A surface that mixes nonpolar side chains with charges and exposed backbone poses a chemical problem: a binder has to cover the greasy parts without leaving buried polar groups unpaired. Here that surface spans helices and loops of a YqcC-like domain-containing protein from Vibrio, and the binder is a nanobody. All structures and binding effects are computed rather than measured, and may be mistaken.

Target sequence: MSRTLQLHCVLQQLEAELRRCQLWQSQPPSAQALSSQEPFAIDTLAPHEWLQWVFMPRMLALIEAEAPLPRGFALTPYFEEVWKDTPSHQPLLVLVMDIDRVCA

Starting nanobody: EVQLVESGGGLVQPGGSLRLSCAASGFIFVISLMSWVRQAPGKGLEWIGTILIQGYTSYNPSLKSLVTISRDNSKNTLYLQMNSLRAEDTATYYCAANADDGGSIMFGSEEYWGQGTTVTVSS

Modelled complex:
Amino acid sequence: MSRTLQLHCVLQQLEAELRRCQLWQSQPPSAQALSSQEPFAIDTLAPHEWLQWVFMPRMLALIEAEAPLPRGFALTPYFEEVWKDTPSHQPLLVLVMDIDRVCA
Amino acid sequence: EVQLVESGGGLVQPGGSLRLSCAASGFIFVISLMSWVRQAPGKGLEWIGTILIQGYTSYNPSLKSLVTISRDNSKNTLYLQMNSLRAEDTATYYCAANADDGGSIMFGSEEYWGQGTTVTVSS
């Protein structure tokens, strides 16, 4: 299975899990919040908001455009830290780890 | 080299309509947030609106009924449709991008600006 197909599959599972956890939002954050120049938009977005409104749209847009996917990034250290005391988010962390593996 | 080039400005009568374009190059357009901003003579910058990657738009509430922002990813082009123009809409209109230079997906993007296109609303 190609890296692009694997990533698309993991992104679909990530959306489903964000919805199951009642974290999926129907309205975007403000344009100012989305324009953060900080890593993970840590100053303006919650971790799940960064996934839904920044990371997933970027990856899906690259897949749609058949553009090269970024490689060698590591999301797990950030999400592992911010969710270390939130057991209900462990399925999300597993999917984040899968994303890192697929894009290694 | 990031480039944003606005066009479509000019003289228009009150009540008229105008469509501005912003041609983009030198960055990954499809993953960039794109904005329109204007500056009336002798005034500060006024944000018009921003279009997100997924096509959602966020508008300045005072302008929301007058403007529509769209993008065409196949042409790397941002658009601003303006209707029912008034003399107070006379301004230089700028295209701005929060652009990814092809680096890390985890880090924030940089902000780039075009040189602007002038719209004059006059009878």
């Amino acid at each position: 299975m190609s890296r692009t197909l694997q990533l698309h599959c993991v992104l679909q599972q990530l959306e489903a899990e964000l919805r199951r956890c009642q974290l999926w939002q129907s309205q975007p954050p403000s344009a100012q919040a989305l324009s953060s120049q900080e890593p993970f938009a840590i100053d303006t977005l919650a971790p799940h908001e960064w996934l839904q409104w920044v990371f997933m749209p970027r990856m899906l847009a690259l897949i749609e455009a058949e553009a090269p996917l970024p490689r060698g990034f590591a999301l797990t250290p950030y999400f592992e830290e911010v969710w270390k005391d939130t057991p209900s988010h462990q399925p999300l962390l597993v999917l984040v780890m899968d994303i890192d593996r697929v894009c290694a | 080299e990031v480039q944003l080039v606005e066009s479509g400005g000019g003289l228009v009568q009150p009540g008229g309509s105008l469509r501005l374009s912003c041609a983009a190059s030198g960055f990954i357009f499809v993953i960039s947030l794109m904005s329109w901003v204007r500056q009336a003579p002798g005034k500060g910058l006024e944000w018009i609106g921003t279009i997100l990657i997924q096509g959602y738009t966020s508008y300045n509430p005072s302008l929301k009924s007058l403007v529509t922002i769209s993008r065409d990813n196949s042409k790397n082009t941002l658009y601003l449709q303006m209707n029912s123009l008034r003399a107070e809409d006379t301004a230089t209109y700028y295209c701005a991008a929060n652009a990814d230079d092809g680096g890390s997906i985890m880090f924030g993007s940089e902000e780039y600006w075009g040189q602007g296109t002038t719209v004059t609303v006059s009878s």

Numbering runs sequentially along each chain, not by an antibody scheme. Mutations are always in the binder, and each candidate is compared with the parent, the best design so far.

## Candidate 1

L33I in CDR1 and Q54Y in CDR2 greatly reduce predicted binding. In the parent, L33 rests against target L34 and Q54 against target P57. The candidate cannot be placed reliably on the target, so no new contacts are available to explain the loss.

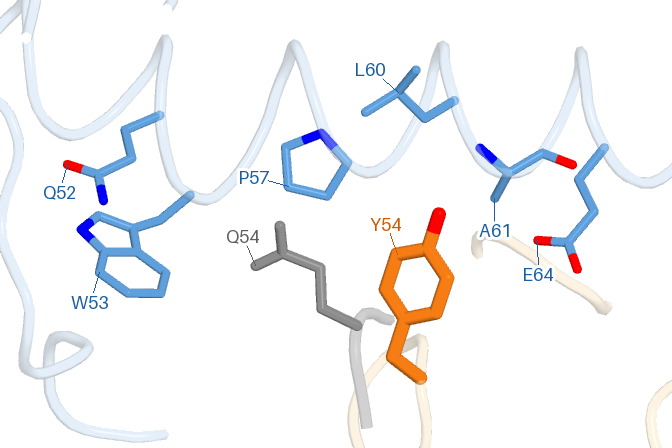
Q54Y near target W53, P57 and A61, with the old side chain gray, the new one orange and target residues blue. In every panel, a dashed line is a polar contact in that particular model; the text goes by what most predictions agree on, which may be fewer bonds.

## Candidate 2

With Y56F, F107W and E110V, predicted binding is essentially unchanged, and the parent stays. F56 still meets target P28 and W53, suggesting that the tyrosine hydroxyl is dispensable. W107 keeps the contact with target P39, and V110 gives up only a marginal touch on target Q37.

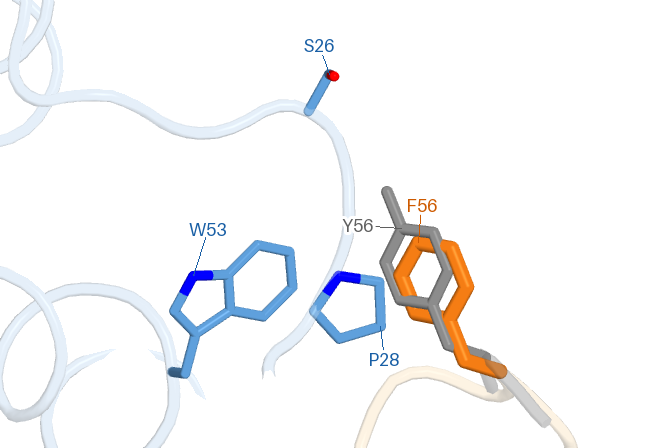
Y56F beside target S26, P28 and W53.

## Candidate 3

D100P in CDR3 improves predicted binding and is carried forward. Both residues only graze target R58, but nearby contacts shift. N98 and S109 gain hydrogen bonds to the backbone of target S35 and S36, F107 replaces M106 as the backbone partner of target F40, and I105 leaves target F55 and F73. Proline may help by restricting the loop's shape.

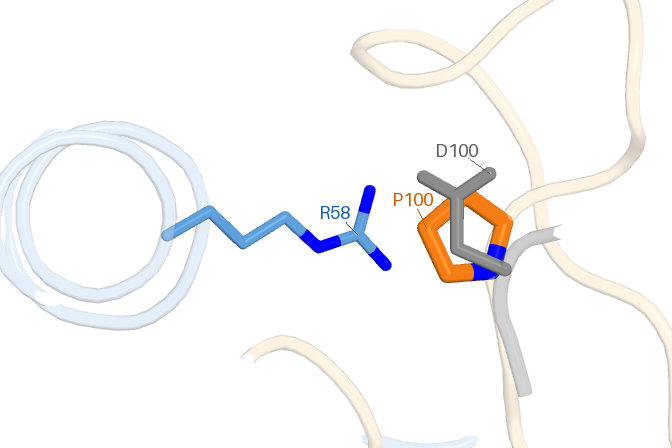
D100P next to target R58.

## Candidate 4

The modelled interaction gets weaker with I28W, I31W and F107R. Both tryptophans touch target L62, and W31 adds target P70 and a hydrogen bond to the target R58 backbone. R107, however, loses the phenylalanine's contacts with target F40, F73 and L75. Either the charge or the added CDR1 bulk could be responsible.

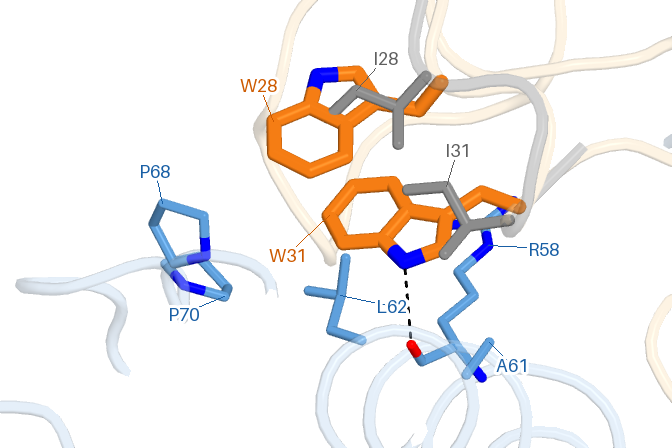
I31W and I28W near target R58, L62 and P70.

## Candidate 5

F107L leaves predicted binding about the same and is not kept. Leucine retains target P39 and F40, including the backbone hydrogen bond, but no longer reaches target F73 or L75. The aromatic ring therefore seems unnecessary.

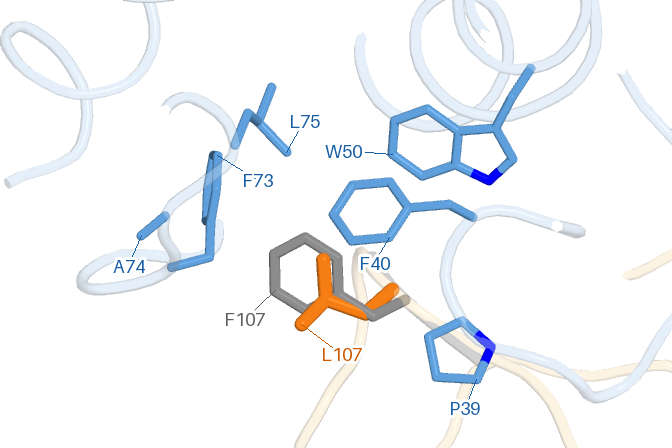
F107L among target P39, F40, F73 and L75.

## Candidate 6

The candidate carrying L33W and I53Y is expected to be a much weaker binder. W33 extends beyond target L34 to target S35, V54 and R58, while Y53 keeps target P57 but loses target R58. Binder L52 and Q54 also lose target P28 and P57, respectively, so the larger rings may displace CDR2.

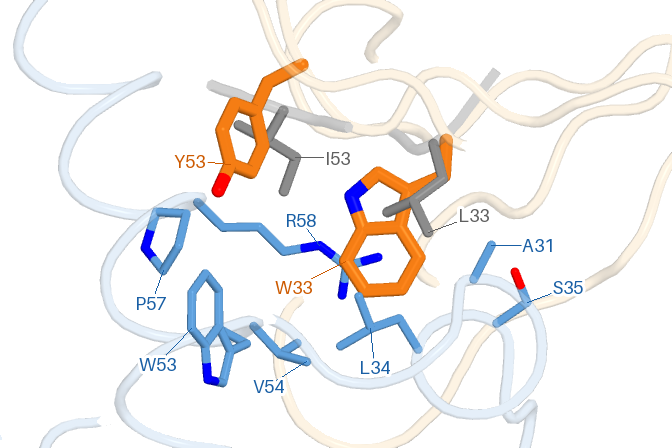
L33W and I53Y facing target L34, S35, P57 and R58.

## Candidate 7

L52Y with F107G is superior by the score and becomes the parent. Y52 keeps the leucine's contacts with target P28 and L34, adds target A31, and hydrogen-bonds to the backbone of target P29 and A31. G107 gives up the phenylalanine's packing, while M106 resumes backbone pairing with target F40. Tyrosine plausibly suits this mix of nonpolar surface and exposed backbone, though this candidate does not separate the two mutations.

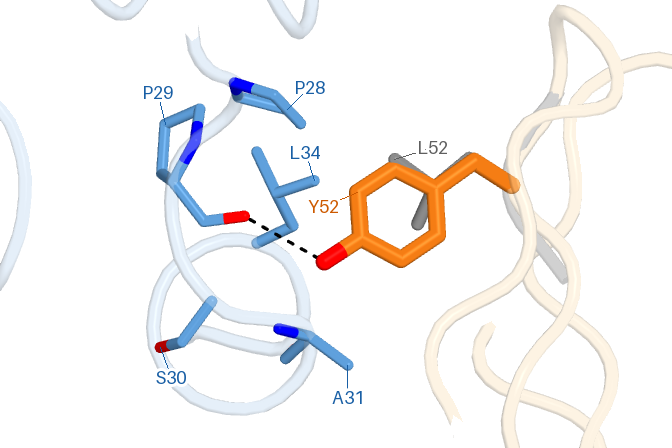
L52Y against target P28, P29, A31 and L34.

## Candidate 8

Predicted binding falls sharply with I31Y and Y56M. Y31 meets target R58 and L62 as isoleucine does, and M56 keeps target P28 while adding target W53. Binder V30 loses target A65, but the contacts do not readily explain so large a drop.

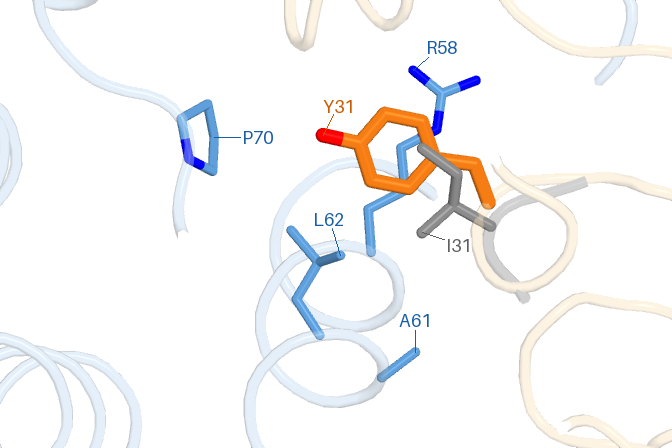
I31Y near target R58, A61 and L62.

## Candidate 9

Y56D and G108R make the modelled interaction much weaker. D56 loses the ring's contact with target P28. R108 forms a salt bridge with target E38, which glycine only skims, yet S109 loses its backbone bond to target S36. The new ion pair apparently cannot offset the lost packing or the disturbed loop.

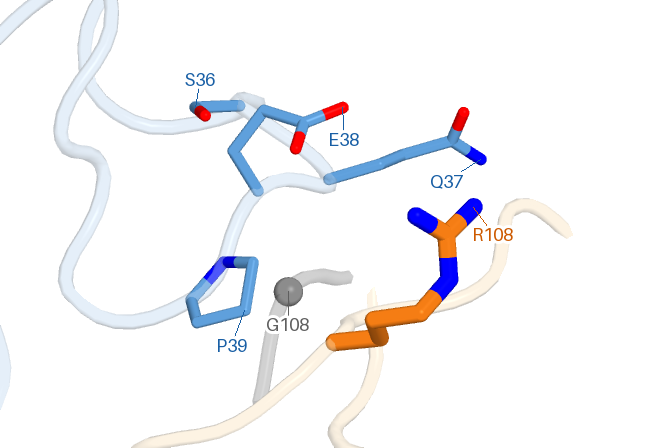
G108R alongside target S36, Q37, E38 and P39.

## Candidate 10

Y52S reduces predicted binding. Serine makes no lasting contact, giving up both the packing against target P28, A31 and L34 and the hydrogen bonds to the target backbone. A hydroxyl seems useful here only on a side chain long enough to deliver it.

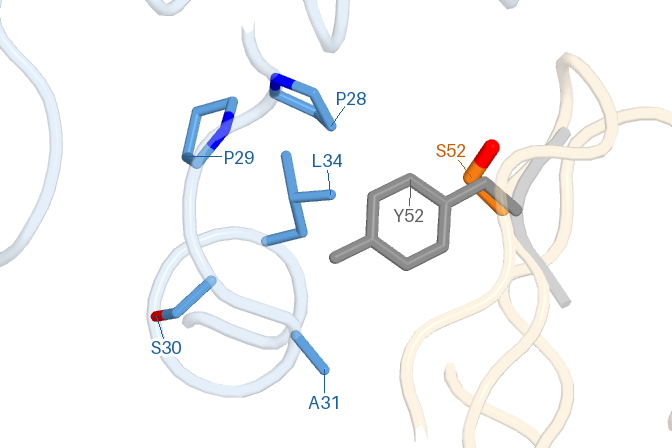
Y52S beside target P28, P29, A31 and L34.

## Candidate 11

The reversion P100D is far inferior by the score. In this parent, P100 lies against target R58. Aspartate forms no stable contact despite its complementary charge, and S109 slips off target S35. As in candidate 3, proline is favored, perhaps for both packing and backbone rigidity.

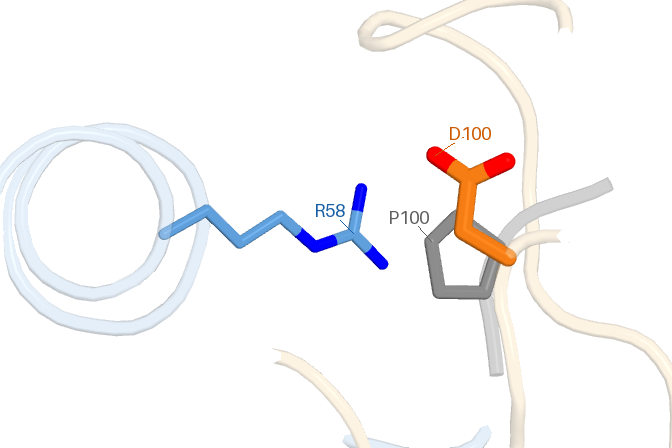
P100D next to target R58.

## Candidate 12

N98D plus I105E is expected to give a weaker binder. D98 preserves the hydrogen bond to target S35. E105 keeps target P70 but loses packing against target F55, R58, M59 and F73, and M106 separates from target F40. A carboxylate in this largely hydrophobic patch is the likelier cause, although it is not tested alone.

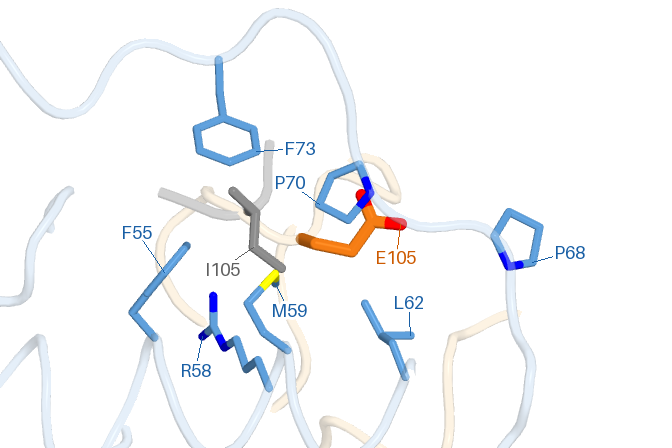
I105E among target F55, R58, M59, P70 and F73.

## Candidate 13

Together, L33I, I105Y and G108V greatly reduce predicted binding. I33 keeps target L34 but loses target A31, and Y105 shifts from target F55, M59 and F73 toward target L62. V108 gains packing along target Q37 to P39, while the flanking backbone bonds from M106 and S109 disappear. Added bulk may pull CDR3 out of register.

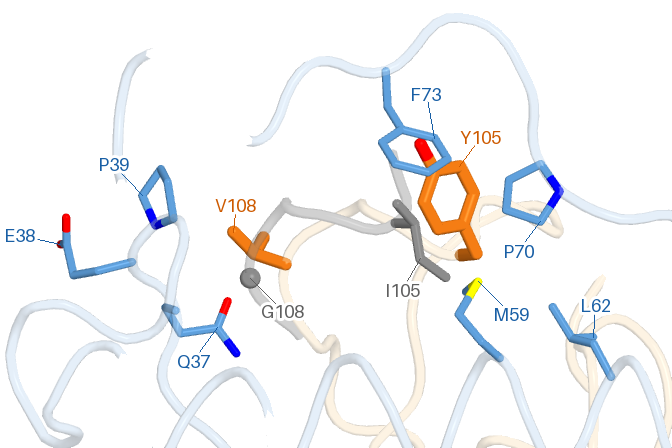
I105Y and G108V near target Q37, P39, L62 and P70.

## Candidate 14

With I31Y, I53Y and G108Y, the modelled interaction gets far weaker. In the parent, I31 contacts target R58 and L62, I53 contacts target P57, and G108 skims the target loop. No dependable bound arrangement emerges for the candidate, so crowding by the rings is only a guess.

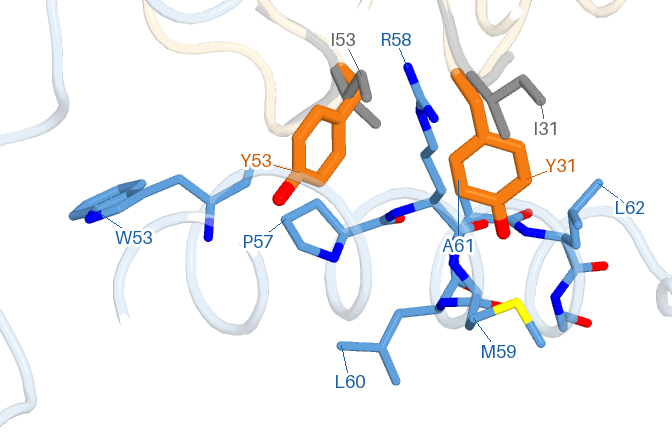
I31Y and I53Y, overlaid on the parent's pose, near target P57, R58 and L62.

## Candidate 15

T57V, S58E and I105V improve predicted binding, and all are carried forward. Binder position 57 has no persistent contact before or after. E58 gains a hydrogen bond to the target A31 backbone that serine lacks. The smaller V105 stops packing against target R58 and M59, but retains target F55, P70 and F73 and its own backbone bond to target R58.

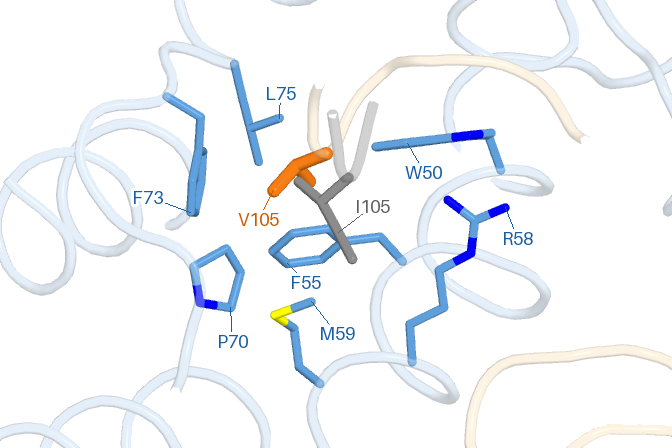
I105V among target F55, R58, P70 and F73.

## Candidate 16

E58M is inferior by the score. Methionine only brushes target P29 and S30, and the hydrogen bond to the target A31 backbone is gone. This suggests that glutamate contributes through its polar tip, beyond its length.

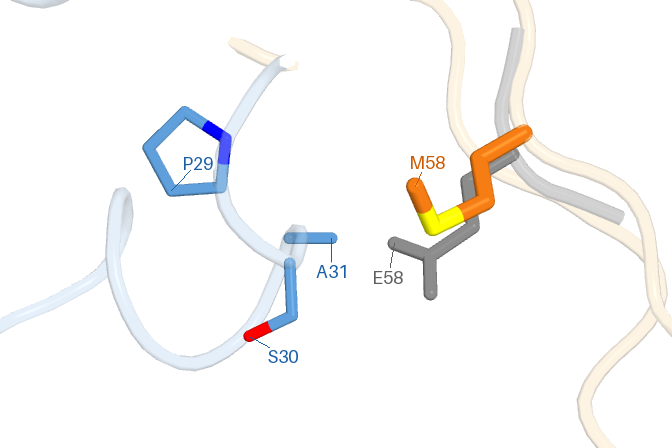
E58M beside target P29, S30 and A31.

## What the predictions favor

Candidate 15 ranks highest overall and is expected to be a much stronger binder than the start. It carries L52Y, T57V, S58E, D100P, I105V and F107G.

Final nanobody: EVQLVESGGGLVQPGGSLRLSCAASGFIFVISLMSWVRQAPGKGLEWIGTIYIQGYVEYNPSLKSLVTISRDNSKNTLYLQMNSLRAEDTATYYCAANAPDGGSVMGGSEEYWGQGTTVTVSS

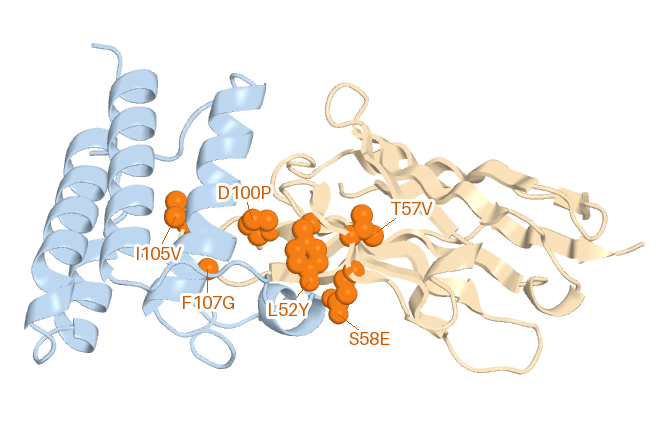
The final complex, with the target pale blue, the binder pale orange and side chains that differ from the start as orange spheres.

In CDR2, the predictions favor side chains that reach the exposed backbone around target P29 and A31: tyrosine at binder position 52 and glutamate at 58. In CDR3 they favor proline at 100, beside target R58. Single mutations support each of these choices.

The other preferences rest mostly on contacts and combined mutations. Binder position 105 suits a compact aliphatic residue against target F55, P70 and F73. N98 hydrogen-bonds to target S35, while M106 and S109 pair with the backbone of target F40 and S36. Binder V30, I31, L33 and I53 supply modest nonpolar side chains against the helices, and an aromatic ring at 56 covers target P28. Position 107 needs no ring.

The predictions disfavor serine at binder position 52, methionine at 58 and aspartate at 100. Candidates also rank lower when they include large aromatics at 31, 33, 53 or 105, charges at 56, 105 or 107, or a replacement for G108, even where the new side chain adds contacts of its own.